Q: A lone phenylalanine sits amid the glycines, prolines and basic residues of a loop at this site. The target is archaeal 50S ribosomal protein L30, and the binder is a nanobody.

Target sequence: MMIAIRVRGKVGLRKGIIDTFKMLRMERSHSAVLLPENPIYRGMIKKVKDYTVFGNINDETLKELLKKRLVRKDKAEVSDKLVDKVIKNLKEGKLLKDVEEIKPVIRLHPPRGGFRGKGIKKAFKQGGVLGFRESVDELVKKMM

Starting nanobody: EVQLVESGGGLVQAGGSLRLSCVASGITSGFDYAAWYRQPPGNERDWVATIDGGETEYADSVKGRFTVSRDNAKNTLYLQMNSLEPEDTATYYCWDGDYDIWGQGTLVTVSS

Predicted complex (target, then binder):
């Protein structure tokens, strides 16, 4: 399962980046989206790679994330059954927006302990946080 | 060059209040995406509050007691801390997420 987390704000964004974030429903910093693995979403994420962290989330972390951060459109309490329904839909290749009861994006807070290394302006391979990594589980746990 | 300077820390008794300030220099659009962190003595830096485009969020331990705000005309980020407890003792840092820079920190000591 792929997750993308926007970690940079809106200052100085080019129009193409702004438009891509709108299509991804990531119009605010600390937004996370759960995406099916396909070329269209890979292309959109690649366009915003200098503003995001993305990679795989395991099932245990995904369930904990949804229990803590999923929000219903009617603001009612989120049940374990709803969380299980959302996970099932995501594993079938659907998006958060395809579940009518919920808000289609997840908000996170900044990571406990801050962003380590060279920060939010450098790629993960370069010692920063941006772009692809094989697992985002550790980072998600610090932000949920 | 962009610099952040915190001020307003000090010694306060439990139940008291402090207002921290963080002034940004070298930029005109500071604190669009910004946060307060704190580092208790001997512990890791921990997230306190965030401001992003007018939206705010708080760590559970400070919710209802602390308020983050900004004044764009003064290019200043604020943290109003009320009902302070000894557990709030820490060095408080402001952080600007667009520039990924930290202030020097301001020490807050809450005595029982």
């Amino acid at each position: 399962m792929m997750i993308a987390i926007r970690v940079r704000g809106k200052v100085g964004l080019r129009k193409g980046i702004i438009d891509t974030f709108k299509m991804l429903r990531m119009e605010r910093s600390h937004s996370a989206v759960l995406l099916p693995e396909n070329p269209i979403y890979r292309g959109m994420i690649k366009k915003v790679k200098d503003y995001t962290v993305f990679g795989n989330i395991n099932d245990e972390t995904l369930k904990e994330l949804l229990k803590k951060r999923l929000v219903r459109k009617d603001k009612a309490e989120v049940s374990d059954k709803l969380v299980d329904k959302v996970i099932k839909n995501l594993k079938e290749g659907k998006l958060l927006k395809d579940v009518e009861e919920i808000k289609p994006v997840i908000r996170l807070h900044p990571p406990r302990g801050g962003f380590r290394g060279k920060g939010i302006k450098k790629a993960f391979k370069q010692g920063g946080v941006l772009g692809f990594r094989e697992s985002v589980d550790e980072l998600v746990k610090k932000m949920m | 060059e962009v610099q952040l300077v915190e001020s307003g820390g000090g010694l306060v008794q439990a139940g008291g209040s402090l207002r921290l300030s963080c002034v940004a220099s070298g930029i005109t659009s500071g604190f669009d995406y910004a946060a307060w962190y704190r580092q208790p003595p001997g512990n890791e830096r921990d997230w306190v509050a965030t401001i992003d485009g007018g939206e705010t969020e708080y760590a559970d331990s400070v919710k209802g007691r602390f308020t983050v705000s900004r004044d764009n005309a003064k290019n200043t980020l604020y943290l109003q801390m009320n009902s302070l407890e000894p557990e709030d003792t820490a060095t408080y840092y402001c952080w600007d997420g667009d520039y990924d820079i930290w202030g020097q920190g301001t020490l807050v000591t809450v005595s029982s």

How do they meet?

A: Every structure and binding effect here is computed rather than measured. Numbering runs sequentially along each chain, not by an antibody scheme. The phenylalanine, F115, lies against the binder's W95. The binder's framework follows the target's H109 to G114, its CDR1 and CDR2 loops gather around the target's R28 to H30, and CDR3 reaches the target's V11, I120 and K121. Each round mutates the template, the best binder so far.

Q: Binder D100, in CDR3, rests against the target's I120 and hydrogen-bonds to its backbone. Is D100R predicted to hurt or help binding?

A: It is predicted to hurt badly, and no reliable pose emerges. Arginine probably forfeits the hydrogen bond while bringing positive charge to a lysine-rich loop.

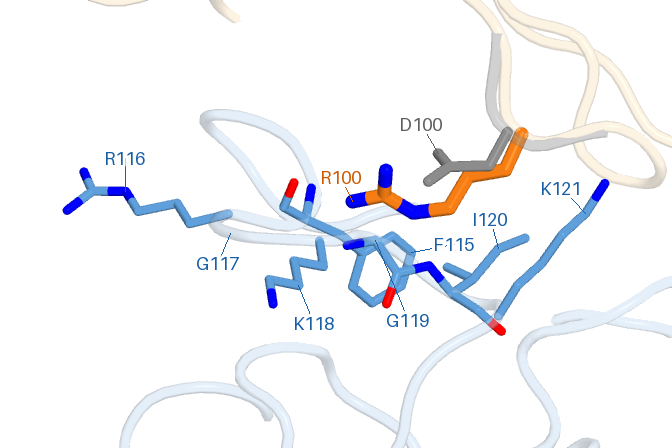
D100R laid onto the earlier pose near target F115 to K121, with the old side chain gray, the new one orange and target residues blue. Each close-up shows one of several predicted models, with close polar atoms joined by dashes; the text goes by what most predictions agree on, which may be fewer bonds.

Q: In CDR1, Y33 touches the target's R8, G9, S29 and H30, hydrogen-bonding to H30. Is Y33M expected to enhance or reduce affinity?

A: It is expected to enhance it, and Y33M enters the template. M33 lies against the target's H30 and P110. A flexible, nonpolar side chain may fit those rings well enough to outweigh the lost hydrogen bond.

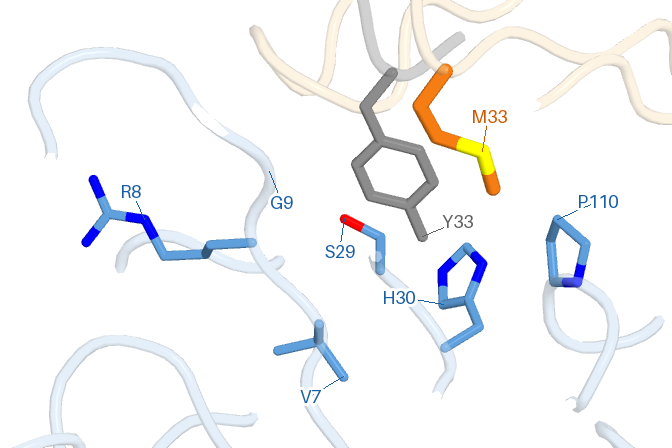
Y33M beside target R8, G9, S29, H30 and P110.

Q: In CDR2, D52 has salt bridges to the target's R28 and R107 and a backbone hydrogen bond with R28, while E57 pairs with the target's R69. What is the predicted consequence of D52S/E57G?

A: Greatly reduced binding is predicted, with no dependable pose. Removing two acids from an arginine-rich surface is a plausible cause, though neither mutation can be blamed alone.

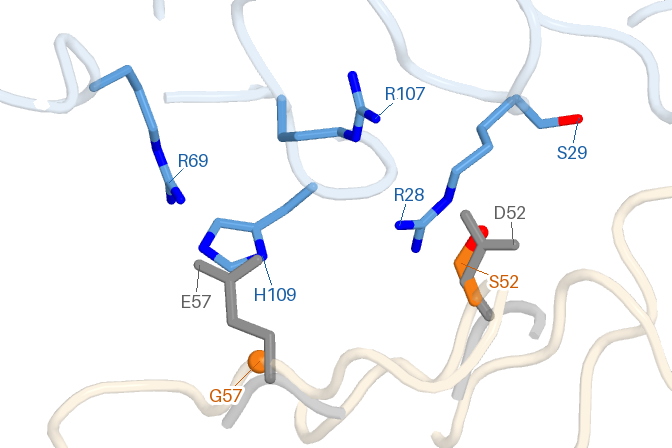
D52S/E57G near target R28, R69 and R107.

Q: Would D52E, changing that same partner of the target's R28 and R107, hurt or help in the prediction?

A: It helps predicted binding and joins Y33M in the template. E52 hydrogen-bonds to the side chain and backbone of the target's S29. Binder E57 switches from the target's R69 to R107, which E55 releases, and binder E44 meets the target's R112. The gain may come from this wider rearrangement.

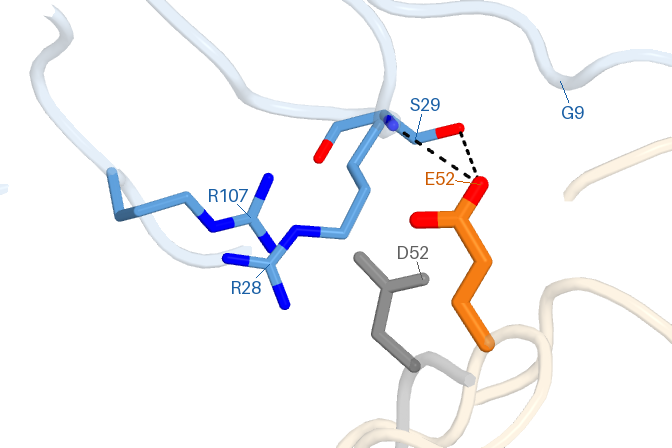
D52E with target G9, R28, S29 and R107.

Q: G97 in CDR3 only grazes the target's I120. Should we expect G97D to raise or lower affinity?

A: It is expected to lower it. D97 hydrogen-bonds to the target's G9 backbone and to S29, but binder E52 loses a bond to that serine. The two acids may be competing for one partner.

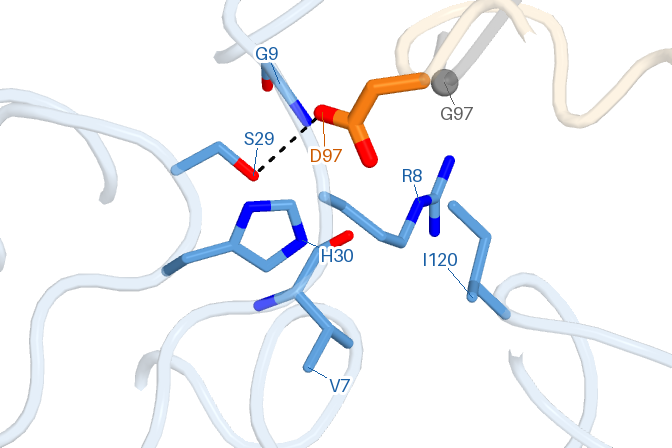
G97D among target G9, S29, H30 and I120.

Q: What binding is predicted for D100W, which replaces the aspartate bonded to the target's I120 backbone?

A: Much weaker binding is predicted, without a trustworthy pose. The bulky indole cannot accept a hydrogen bond as a carboxylate does, which may be the trouble.

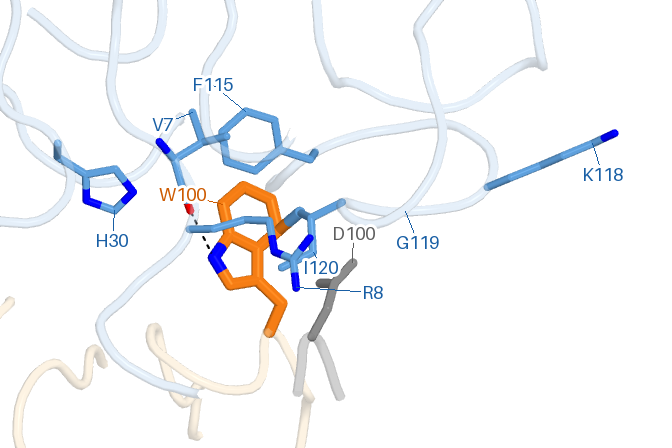
D100W near target H30, F115 and I120.

Q: E55 leans on the target's R28 and forms a salt bridge with it, while D100 holds the target's I120. Does E55A/D100L hurt or help modelled binding?

A: It hurts modelled binding severely, leaving the pose uncertain. Both mutations swap an acid for a nonpolar group beside basic target residues, which probably suits the surface poorly. E55A's own share is unknown.

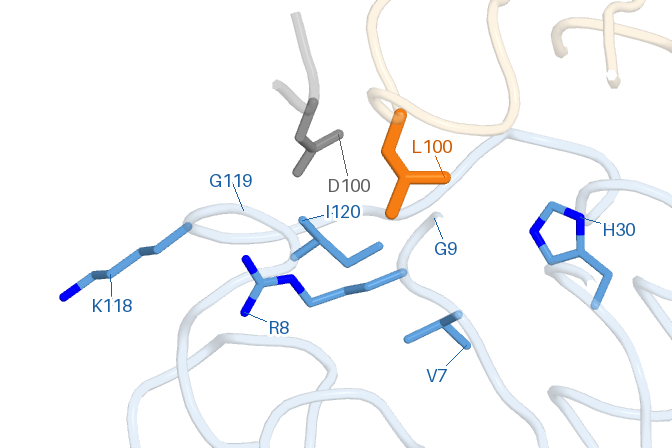
D100L near target H30, K118, G119 and I120.

Q: D100S puts a small polar residue at that contact with the target's I120. Is it expected to be enhancing or reducing?

A: Expected to be strongly reducing. S100 still touches I120 but lacks the backbone hydrogen bond, suggesting that bulk alone does not explain the earlier losses here.

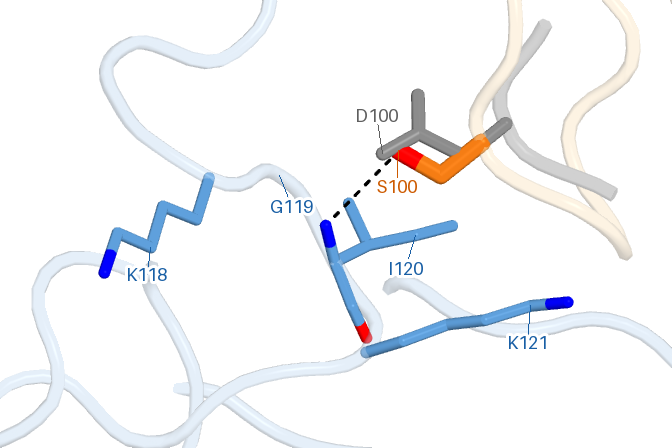
D100S alongside target K118 to K121.

Q: In the template, W95 of CDR3 nestles against the target's P110 and F115. How would you summarise W95F?

A: Sharply reduced binding, as computed. F95 keeps no stable contact with the target, and binder Y37 and E44 lose their packing against the target's G114 and R112. The smaller ring probably cannot span the space that tryptophan fills.

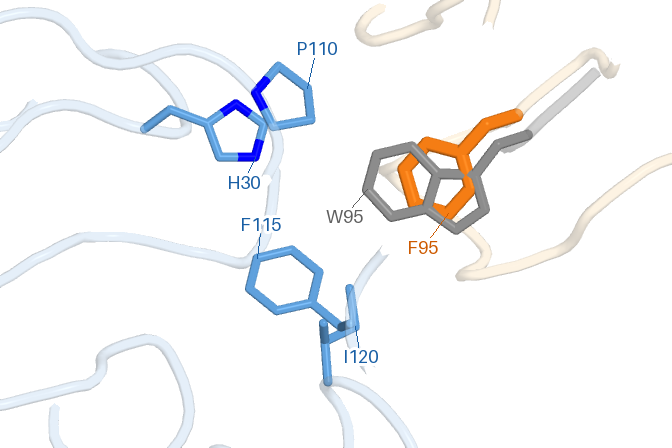
W95F facing target H30, P110, F115 and I120.

Q: Is W95Q, at the same contact with the target's P110 and F115, predicted to hurt or help?

A: It is predicted to hurt greatly. Q95 finds no lasting partner, and binder E55 loses its salt bridge to the target's R28. Both replacements point to a need for tryptophan's broad surface.

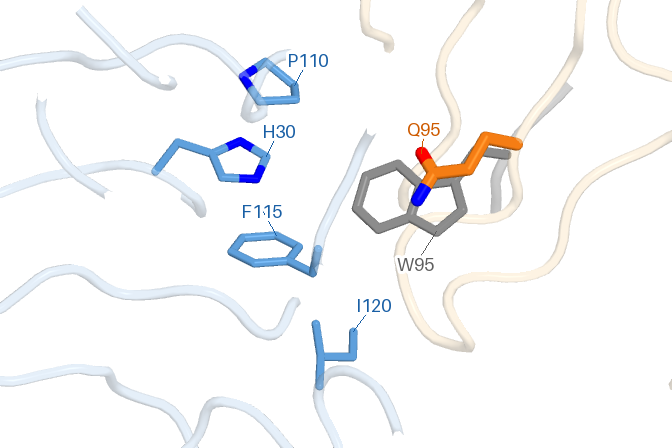
W95Q with target H30, P110, F115 and I120.

Q: D100G removes the side chain that meets the target's I120. Is affinity expected to rise or fall?

A: It is expected to fall, though less than with the other replacements here. G100 hardly reaches I120, and the hydrogen bond is gone, again the likely cost. The contacts do not explain why glycine fares better than serine.

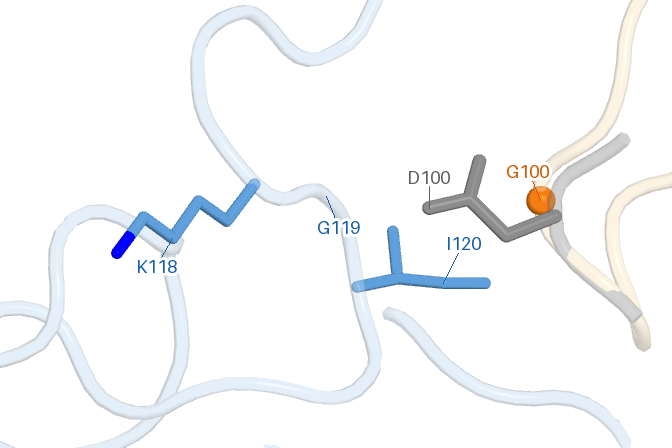
D100G beside target K118, G119 and I120.

Q: T50 in CDR2 just brushes the target's P110. What is the computed consequence of T50S?

A: Computed binding is essentially unaltered, so the template keeps T50. S50 settles against P110, binder W95 gains the target's H30, and binder E57 moves from the target's R107 to R69. Threonine's methyl group appears dispensable.

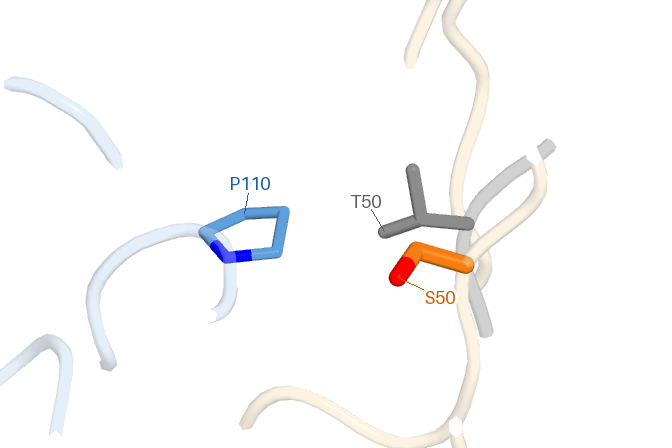
T50S next to target P110.

Q: The template's E57 forms a salt bridge with the target's R107. Does E57W hurt or help predicted binding?

A: Neither, by the prediction, and E57 stays. W57 lies against R107 while binder E55 takes over the salt bridge, which may compensate for the missing charge.

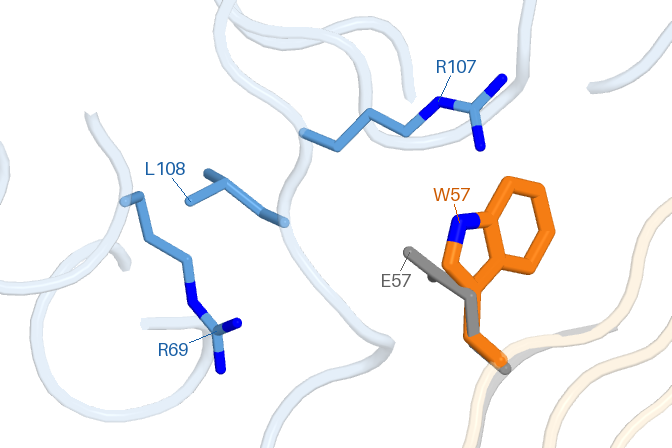
E57W near target R69, R107 and L108.

Q: E52 hydrogen-bonds to the target's S29. Is E52Q expected to enhance or reduce affinity?

A: Expected to do neither, so E52 remains. Q52 turns to the target's R28, with packing and a backbone hydrogen bond, and also bonds to the target's R107. A negative charge seems unnecessary at this position.

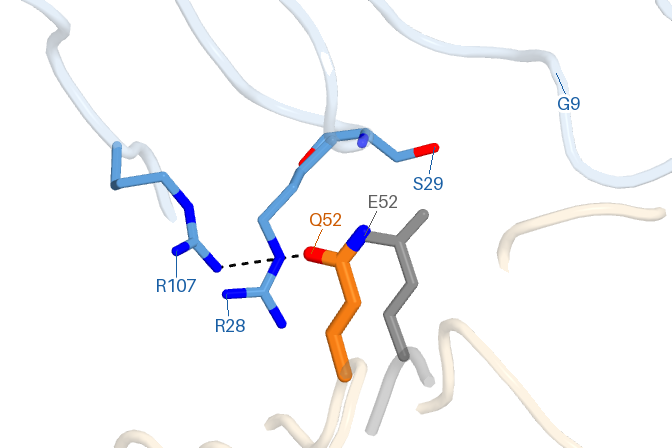
E52Q among target G9, R28, S29 and R107.

Q: And what does the prediction make of E52W, at the same contact with the target's S29?

A: Greatly reduced predicted binding. W52 touches the target's R28, H30, S31 and R107 and bonds to its S29 backbone, but the pose shifts. Binder Y37, E44 and R45 lose contacts with the target's P110, R112 and G113. Accommodating the large ring apparently pulls the framework away.

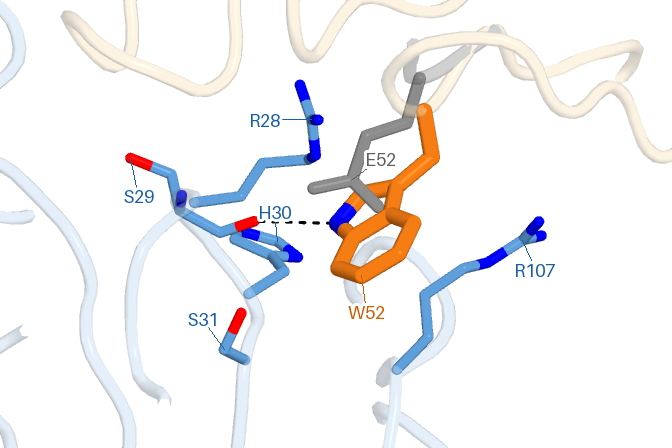
E52W near target R28 to S31 and R107, with the old binder laid onto the new pose.

Q: E52N gives that partner of the target's S29 a shorter, neutral side chain. Does it hurt or help modelled binding?

A: Neither: modelled binding is about level, and the template stands. N52 keeps the bond to the S29 backbone. Since asparagine is as short as aspartate, length alone is unlikely to explain the benefit of D52E.

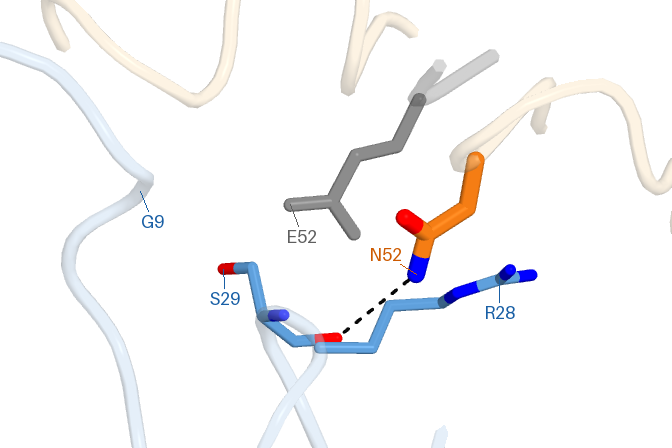
E52N beside target G9, R28 and S29.

Q: In CDR3, D98 rests on the target's V11, and Y99 makes only glancing contact with the target's K121. Is D98Q/Y99E expected to be enhancing or reducing?

A: Expected to be enhancing, and both mutations enter the template. Q98 stays against V11, E99 forms a salt bridge with K121, and binder Y37 gains packing against the target's P111. The new charge pair is a plausible reason, but no variant separates the two mutations.

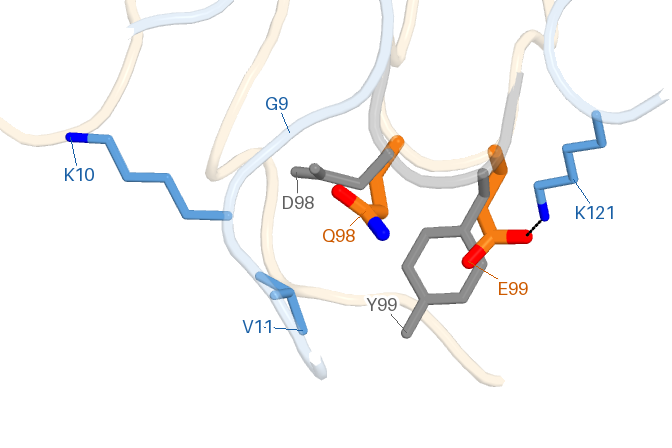
D98Q/Y99E with target G9, K10, V11 and K121.

Q: Which design comes out best overall?

A: Y33M/D52E/D98Q/Y99E, which is predicted to bind far better than the start and has a confidently modelled interface.

Its sequence: EVQLVESGGGLVQAGGSLRLSCVASGITSGFDMAAWYRQPPGNERDWVATIEGGETEYADSVKGRFTVSRDNAKNTLYLQMNSLEPEDTATYYCWDGQEDIWGQGTLVTVSS

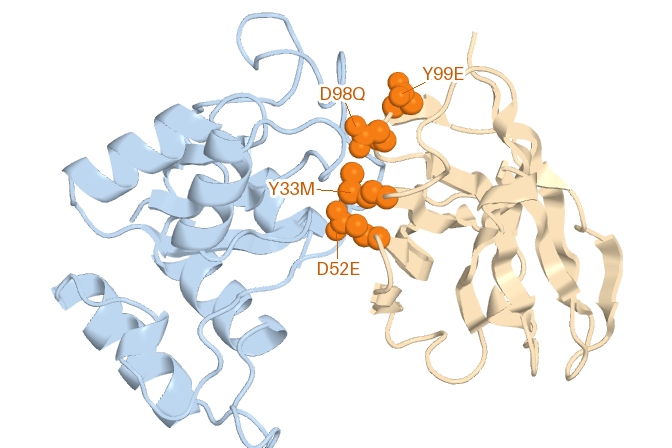
The whole final complex, with the target pale blue, the binder pale orange and the side chains that differ from the start as orange spheres.

Q: What does this target want from a binder?

A: The predictions favor two anchors in CDR3: tryptophan at 95 against the target's P110 and F115, and aspartate at 100 bonded to the target's I120 backbone. Every replacement tried at either position lowers predicted binding. Binder Y37, E44, R45, D46, W47 and W102 line the target's H109 to G114, although no round mutates them.

Around that core, the predictions favor methionine over tyrosine at 33, and a modestly sized hydrogen-bonding residue at 52, where glutamate, glutamine and asparagine do about equally well. They also favor Q98 and E99 as a pair, facing the target's V11 and K121, and some acidic character in CDR2 opposite the target's R28 and R107. There is latitude at 50, which accepts serine, and at 57, which accepts tryptophan.

They argue against shrinking W95, replacing D100, removing the acids at 52 and 57 together, or putting a bulky ring at 52. Even on this basic surface they do not favor acid everywhere: aspartate at 97 makes new hydrogen bonds and still lowers predicted binding.